User: The target is 3-hydroxyacyl-ACP dehydratase from Actinomycetes.

Target sequence: MTAATRARVSPVAAEVRVEARTEDGLTAVARAEIRENEPVFAGHYPDFPIFPGVCVLECVQRAATDGEAAPAPSDLAAVESARFAGAVYPGDTLHLTLTWRPTEGGLRCDAVALTQRGRAATVRLRYTTAGGER

Starting minibinder: MSRERDLEITLYINRSLFERIVKAYEREEGKPLPLDDVLRGDSEDLQIDAITFFFRGGLPGISREDFENFELEYDEEEEIVKVRFRFRARR

Computed backbone of the complex, before any changes:
């Protein structure tokens, strides 16, 4: 997913808000409230609406690149893994915990997304910093 | 903005969640998407249809042409659907 692609058709209306980060800047927590009026729920999931996994990834990506959380400006290079263990429903609060580690030429971010029903997703993203300093 | 390169994506989806996605597809599209055939790998087209549907809610302009090097494997012991692909940026 590129930022340009998401910006053109970004379906997630929820505001992803970074709530805290550790002093070393390598862990942050964020949250998003998934409201019934999210655009993705309109008309396409009539009997059992589920916030799509790609929308959960979008929330994670927003938190991971937010200036209040991210250790450095960076570009997404890969979704190394995204494990979807549980559904996210309208009305849920999505709680994100993000942890960064340095890698060759960039950063790796591990994120856990929780709802009141438990773990919804576990995500590992790889970022590069090569293009960000120019 | 310059044209960006393809993004490598690996997904792991619990079987139970994947089944709900398939059932949602059948209801919305009005046509069958047999879960066992998708998991067995009998048709890559059906596998791509399921994953395209999974993404469509978040990326409304997505189509099957955006997936490259697509692979879906079902791990029966862990009950996990593993999906890998390269996602092409649209022009």
């Amino acid at each position: 997913m590129t930022a340009a692609t998401r910006a053109r058709v970004s379906p997630v209306a929820a505001e992803v808000r970074v709530e805290a980060r550790t002093e070393d800047g390598l862990t942050a927590v964020a949250r998003a409230e998934i409201r019934e009026n999210e655009p993705v729920f309109a008309g396409h999931y009539p009997d059992f609406p589920i916030f799509p996994g790609v929308c959960v990834l979008e929330c994670v990506q927003r938190a991971a690149t937010d200036g209040e959380a991210a250790p450095a400006p960076s570009d997404l290079a890969a979704v190394e893994s995204a494990r979807f263990a549980g559904a996210v429903y309208p009305g849920d609060t999505l709680h994100l915990t993000l942890t960064w580690r340095p890698t060759e030429g960039g950063l790796r971010c591990d994120a856990v997304a929780l709802t009141q029903r438990g773990r919804a997703a576990t995500v590992r993203l790889r970022y590069t910093t090569a293009g960000g300093e120019r | 903005m310059s044209r960006e390169r393809d993004l490598e994506i690996t997904l792991y989806i619990n079987r139970s969640l994947f089944e709900r996605i398939v059932k949602a597809y059948e209801r919305e599209e009005g046509k069958p998407l047999p879960l066992d055939d998708v998991l067995r790998g009998d048709s890559e087209d059906l596998q791509i249809d399921a994953i395209t549907f999974f993404f469509r809610g978040g990326l409304p302009g997505i189509s099957r042409e955006d997936f490259e090097n697509f692979e879906l494997e079902y791990d029966e012991e862990e009950e996990i659907v593993k999906v890998r692909f390269r996602f092409r940026a649209r022009r």

Advisor: All structures and binding effects here are computed, not measured.

User: The first trial changes binder Glu4 to Arg and Arg20 to Glu. Glu4 makes no lasting contact, while Arg20 touches target Phe48 and hydrogen-bonds to Tyr89. Could this cost the binder some grip?

Advisor: No, the predicted grip stays as before. Arg4 remains unengaged, and Glu20 keeps only the bond to target Tyr89, suggesting that positive charge is dispensable here. The starting design remains the template.

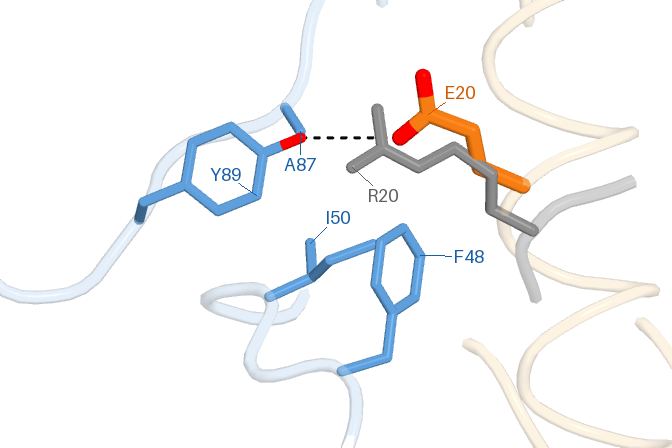
Binder Arg20 to Glu is shown near target Phe48 and Tyr89, with the old side chain gray, the new orange and target residues blue. Throughout, dashed lines are the polar contacts of just the one model drawn; the discussion ignores those that don't recur across predictions.

User: Binder Tyr12 lies against target Ser81 and Arg83, and Glu28 against target His44. With Tyr12 to Glu and Glu28 to Arg, would binding remain the same?

Advisor: Yes, it is predicted to be about the same, so the template stays. Glu12 retains the backbone bonds to target Ala82 and Phe84 and forms a salt bridge with Arg83, perhaps offsetting the lost Ser81 contact. Arg28 hydrogen-bonds to the target's Gly43 backbone.

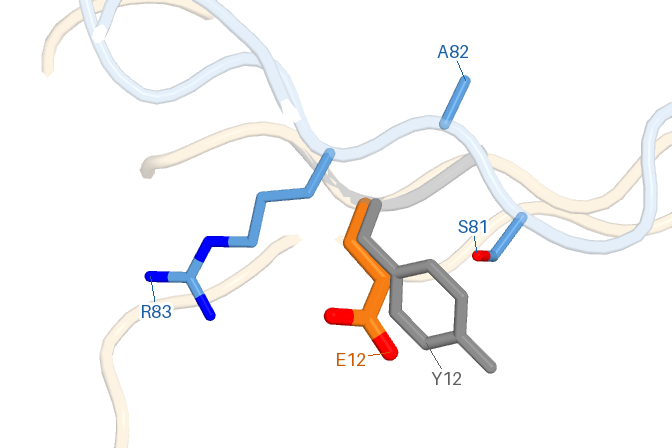
Binder Tyr12 to Glu appears beside target Ser81, Ala82 and Arg83.

User: Binder Ile9 touches target Val79, and Phe54 touches target Gly53 and Phe84. Do Ile9 to Leu and Phe54 to Ile push affinity up or down?

Advisor: Down, by prediction, and no reliable pose emerges. Both positions stay hydrophobic, so shape may matter, but either mutation could be responsible.

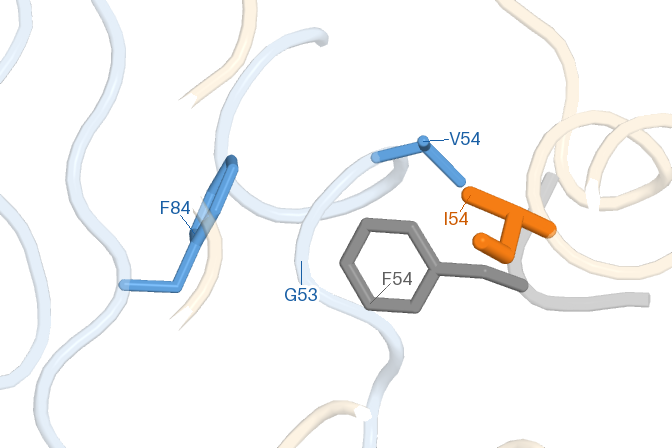
Binder Phe54 to Ile appears with target Gly53, Val54 and Phe84.

User: Binder Leu11, in the first strand, only grazes target Ala82 and Phe84. Could Leu11 to Ile loosen the grip?

Advisor: No, the modelled grip is essentially unchanged. Ile11 sits more snugly against both residues, apparently without benefit, and the template keeps leucine.

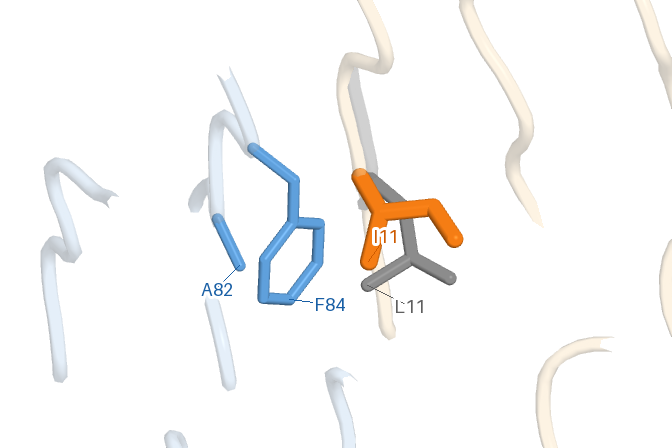
Binder Leu11 to Ile is drawn with target Ala82 and Phe84.

User: Ile21, in the binder's first helix, has no persistent target contact. If Ile21 to Tyr were the only difference, would binding remain the same?

Advisor: No, predicted binding increases, and Tyr21 joins the template. It rests against target Tyr45, so the larger ring probably reaches surface that isoleucine cannot. The gain comes despite binder Arg90 approaching the like-charged target Arg8.

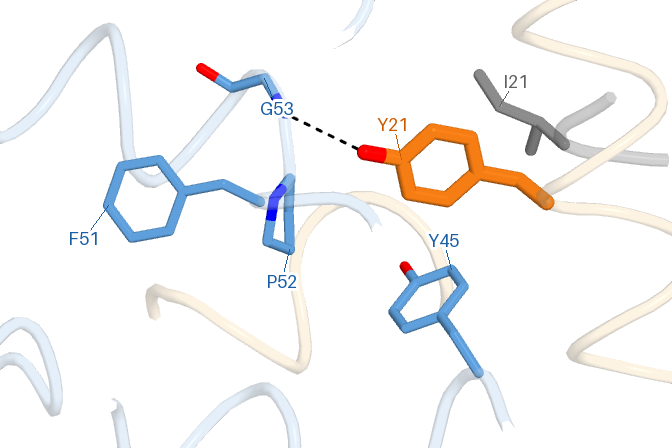
Binder Ile21 to Tyr appears with target Tyr45, Phe51, Pro52 and Gly53.

User: Binder Arg20 now touches target Phe48 and Ile50 and bonds to Tyr89. Does Arg20 to His move affinity up or down?

Advisor: Neither direction, the predictions suggest, so it is not kept. His20 preserves the packing without the hydrogen bond, which therefore seems to contribute little.

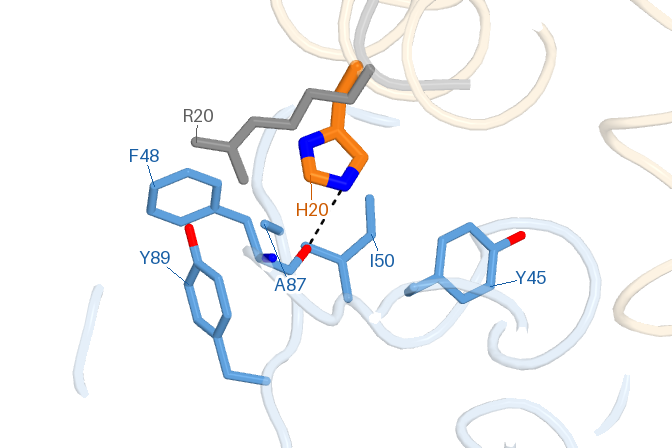
Binder Arg20 to His is shown near target Phe48, Ile50 and Tyr89.

User: Binder Glu8 pairs its backbone with target Val79. Could Glu8 to Pro cost some grip?

Advisor: No, the predicted grip tightens, and Pro8 enters the template. It keeps the backbone bond and adds contact with target Ala78, while binder Arg90 no longer sits near target Arg8. Proline often disrupts strands, but its carbonyl still accepts hydrogen bonds, and its ring may add useful packing and rigidity.

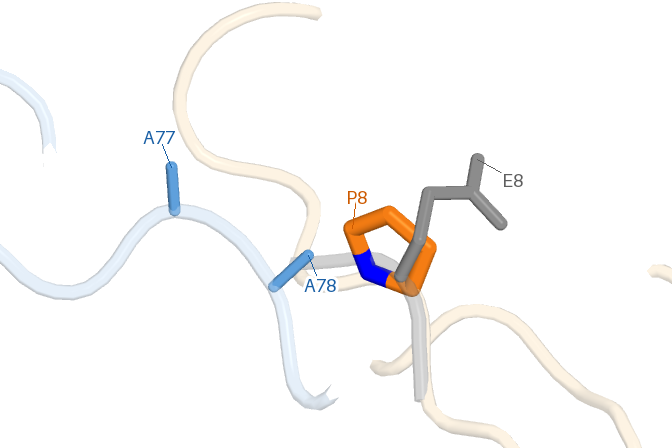
Binder Glu8 to Pro appears beside target Ala77 and Ala78.

User: Binder Arg20 contacts target Phe48 and Tyr89, while the binder's loop residue Gly61 has no regular partner. With Arg20 to Ile and Gly61 to Ala, would binding remain the same?

Advisor: No, computed binding increases, and the template takes both. Ile20 meets target Ile50, Ala61 brushes target Val9, and binder Phe55 reaches target Leu57. Added hydrophobic contact plausibly helps, though this trial cannot divide the credit.

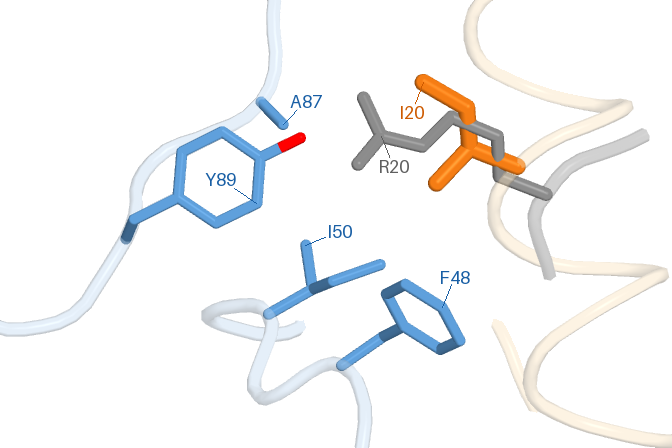
Binder Arg20 to Ile is drawn with target Phe48, Ile50 and Tyr89.

User: Binder Ile20 leans on target Ile50, and binder Pro60 has no stable contact. Which way do Ile20 to Arg and Pro60 to Gly push affinity?

Advisor: Down, in the predictions. Arg20 trades target Ile50 for a bond to Tyr89, and binder Arg27 loses its salt bridge with target Asp47. Those losses or a floppier loop could explain it.

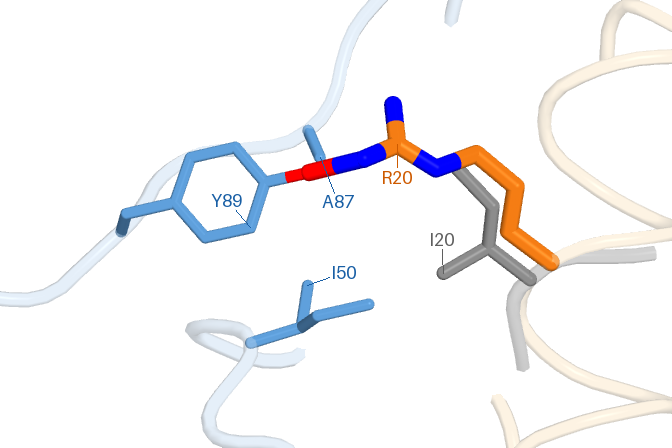
Binder Ile20 to Arg appears near target Ile50, Ala87 and Tyr89.

User: Binder Leu11 skims target Ala82 and Phe84, and Leu59 rests on target Pro11. Could Leu11 to Pro with Leu59 to Val weaken the grip?

Advisor: Yes, the predicted grip loosens sharply, leaving no dependable pose. Proline here may distort the middle of the pairing strand, although the shorter valine could also contribute.

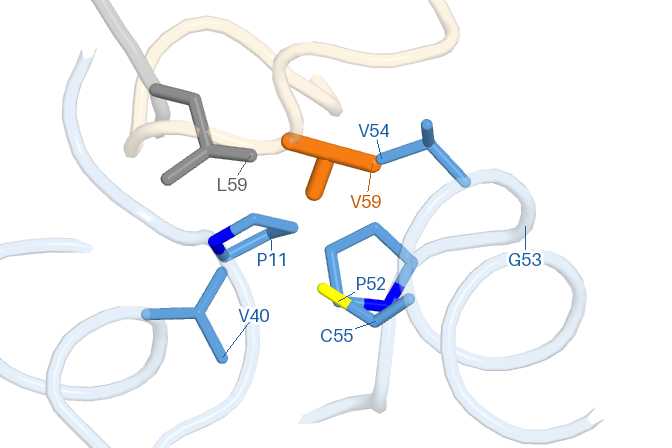
Binder Leu59 to Val is overlaid on the earlier design's pose near target Pro11, Val40 and Val54.

User: Binder Tyr12 touches target Ser81 and Arg83, and Gly57 just reaches target Pro52. Would binding stay the same after Tyr12 to Leu and Gly57 to Asp?

Advisor: No, modelled binding decreases greatly. Leu12 keeps the backbone bonds but loses target Ser81, Asp57 meets target Val40, and binder Phe54 loses its backbone bond to target Gly53. A charge against nonpolar valine may be costly, but neither mutation is isolated.

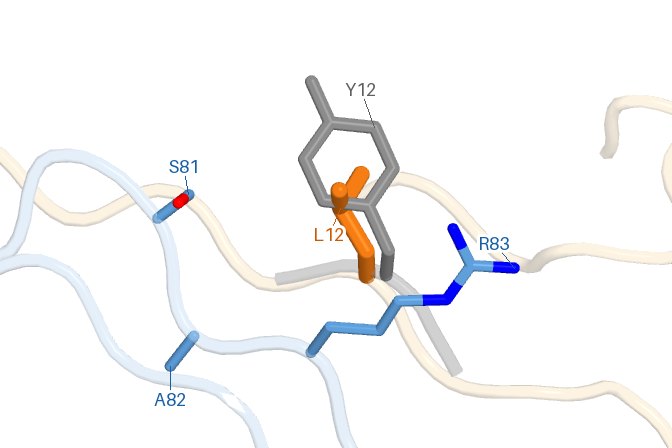
Binder Tyr12 to Leu is shown with target Ser81, Ala82 and Arg83.

User: Binder Leu11 lightly touches target Ala82 and Phe84, and Leu17 covers target Phe84 through Ala87. Do Leu11 to Ile and Leu17 to Phe send affinity up or down?

Advisor: Far down, by prediction. Ile11 packs closer and Phe17 keeps the same partners, but binder Tyr21 leaves target Ile50 and the Phe51 backbone for Tyr45. Since Ile11 alone is neutral on the starting design, crowding by Phe17 is the likelier cause.

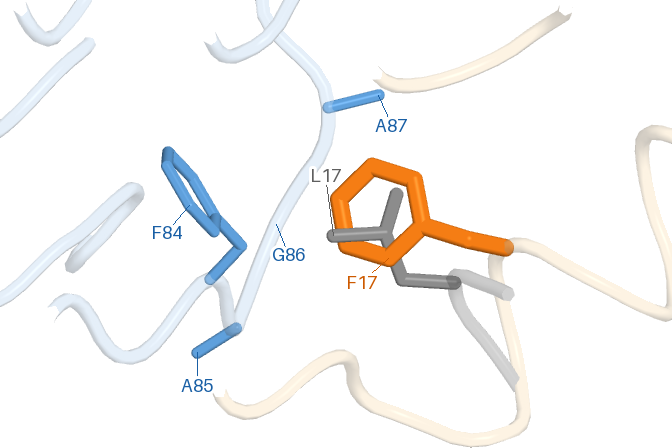
Binder Leu17 to Phe appears alongside target Phe84 through Ala87.

User: Binder Tyr12 contacts target Ser81 and Arg83, while Tyr21 touches target Ile50 and bonds to the Phe51 backbone. Could Tyr12 to Phe and Tyr21 to His cost some grip?

Advisor: Yes, the computed grip loosens, and the pose shifts. Phe12 preserves its contacts, whereas His21 switches to target Tyr45. That suggests position 21 is responsible, without proving it.

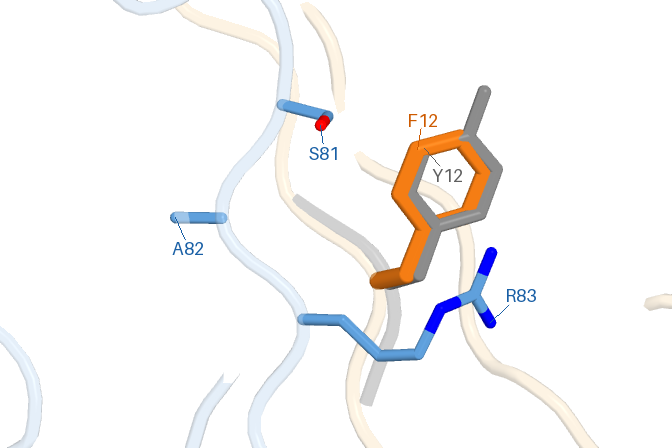
Binder Tyr12 to Phe is drawn beside target Ser81, Ala82 and Arg83.

User: Binder Ala61 brushes target Val9. If Ala61 to Gly were the only difference from the template, would binding remain the same?

Advisor: No, it is predicted to decrease. Gly61 makes no lasting contact, binder Phe54 loses its bond to target Gly53, and binder Phe55 leaves target Leu57. Alanine thus helps in its own right, perhaps by steadying the loop.

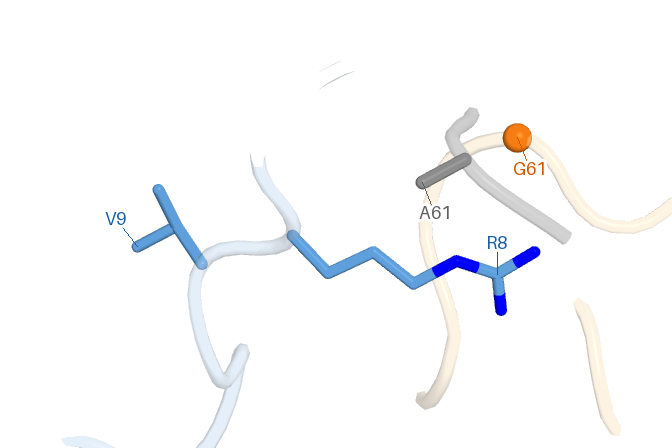
Binder Ala61 to Gly appears near target Arg8 and Val9.

User: Binder Glu28 hydrogen-bonds to target His44 and the Tyr45 backbone. Does Glu28 to Tyr push affinity up or down?

Advisor: Neither, it seems from the predictions, so the template stands. Tyr28 loses the backbone bond but still touches and bonds to target His44, which may suffice.

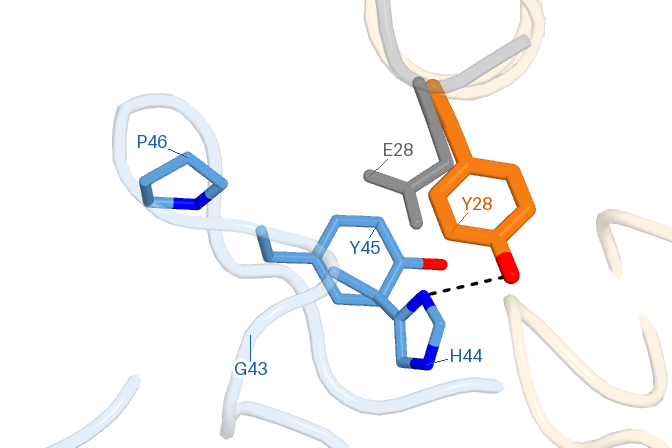
Binder Glu28 to Tyr is shown with target Gly43 through Pro46.

User: The binder's loop residue Ile62 sits against target Val54. Could Ile62 to Arg loosen the grip?

Advisor: Yes, the predicted grip weakens. Arg62 finds no steady partner, and binder Phe54 loses its bond to target Gly53. A charged side chain probably suits this hydrophobic spot poorly.

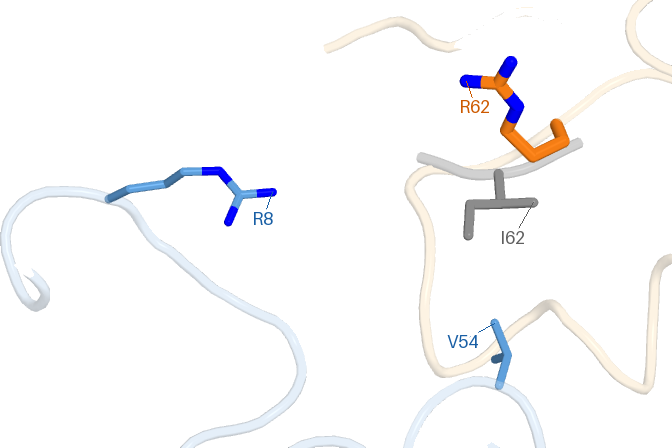
Binder Ile62 to Arg appears with target Arg8 and Val54.

User: Binder Ala61 grazes target Val9, and Arg91 grazes target Ala4, Thr5, Arg6 and Arg8. With Ala61 to Ile and Arg91 to Met, would binding remain the same?

Advisor: Yes, modelled binding is about the same, and neither is kept. Ile61 meets target Pro11, while Met91 only skims target Arg8. Position 61 appears to tolerate extra bulk.

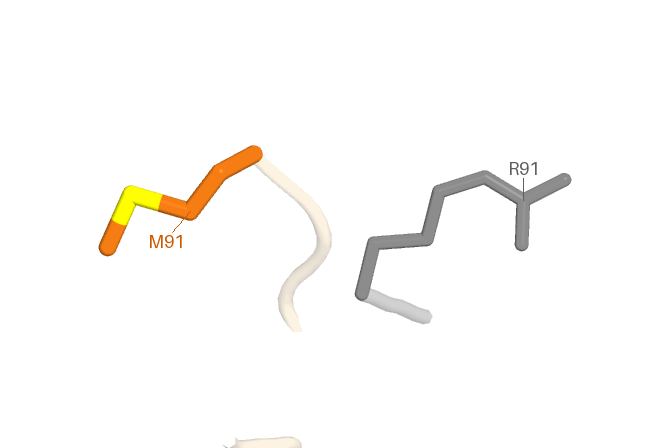
Binder Arg91 to Met is shown with the old binder overlaid on the new pose and no target residue close enough to draw.

User: Binder Leu7 lies against target Leu76, Ala77 and Ala78, and Tyr12 against target Ser81 and Arg83. Do Leu7 to Glu and Tyr12 to Val move affinity up or down?

Advisor: Steeply down, by prediction, with no trustworthy pose to explain why. Charge on a hydrophobic patch is a plausible cause, as is losing the aromatic ring.

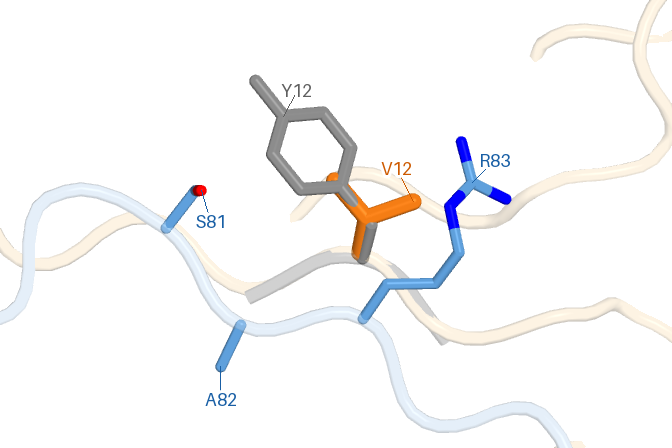
Binder Tyr12 to Val appears beside target Ser81, Ala82 and Arg83.

User: Which design comes out best overall?

Advisor: The template carrying Glu8 to Pro, Arg20 to Ile, Ile21 to Tyr and Gly61 to Ala. It is predicted to bind far better than the start, with a confidently modelled interface.

Its sequence: MSRERDLPITLYINRSLFEIYVKAYEREEGKPLPLDDVLRGDSEDLQIDAITFFFRGGLPAISREDFENFELEYDEEEEIVKVRFRFRARR

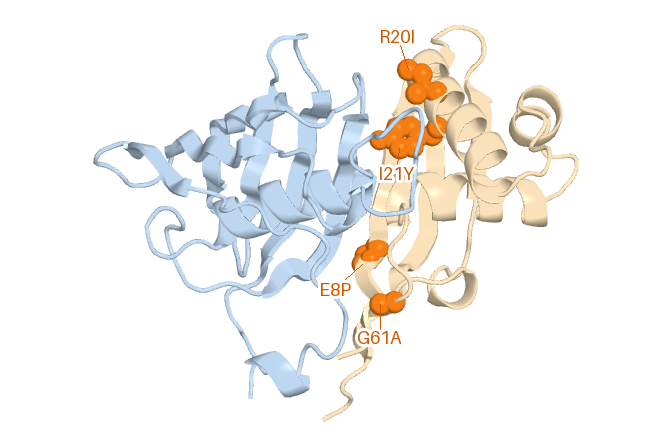
The whole complex shows the target in pale blue and the binder in pale orange, with side chains that differ from the start as orange spheres.

User: What does this target want from a binder?

Advisor: The predictions favor a strand whose positions 8, 10, 12 and 14 pair with the backbone of target Val79, Ala82 and Phe84, supported by nonpolar binder Leu7, Pro8 and Ile9. On the binder's first helix, they favor leucine at 17, with isoleucine at 20 and tyrosine at 21 against target Ile50, while position 28 tolerates several hydrogen-bonding side chains. Binder Phe54, Phe55, Leu59 and Ile62 supply hydrophobic packing around target Gly53, Val54 and Pro11, and position 61 does better with alanine than glycine.

They argue against arginine at binder position 62. Less certainly, because these mutations come paired, they also disfavor acidic residues at 7 or 57, proline at 11, extra bulk at 17, histidine at 21 and losing the ring at 54.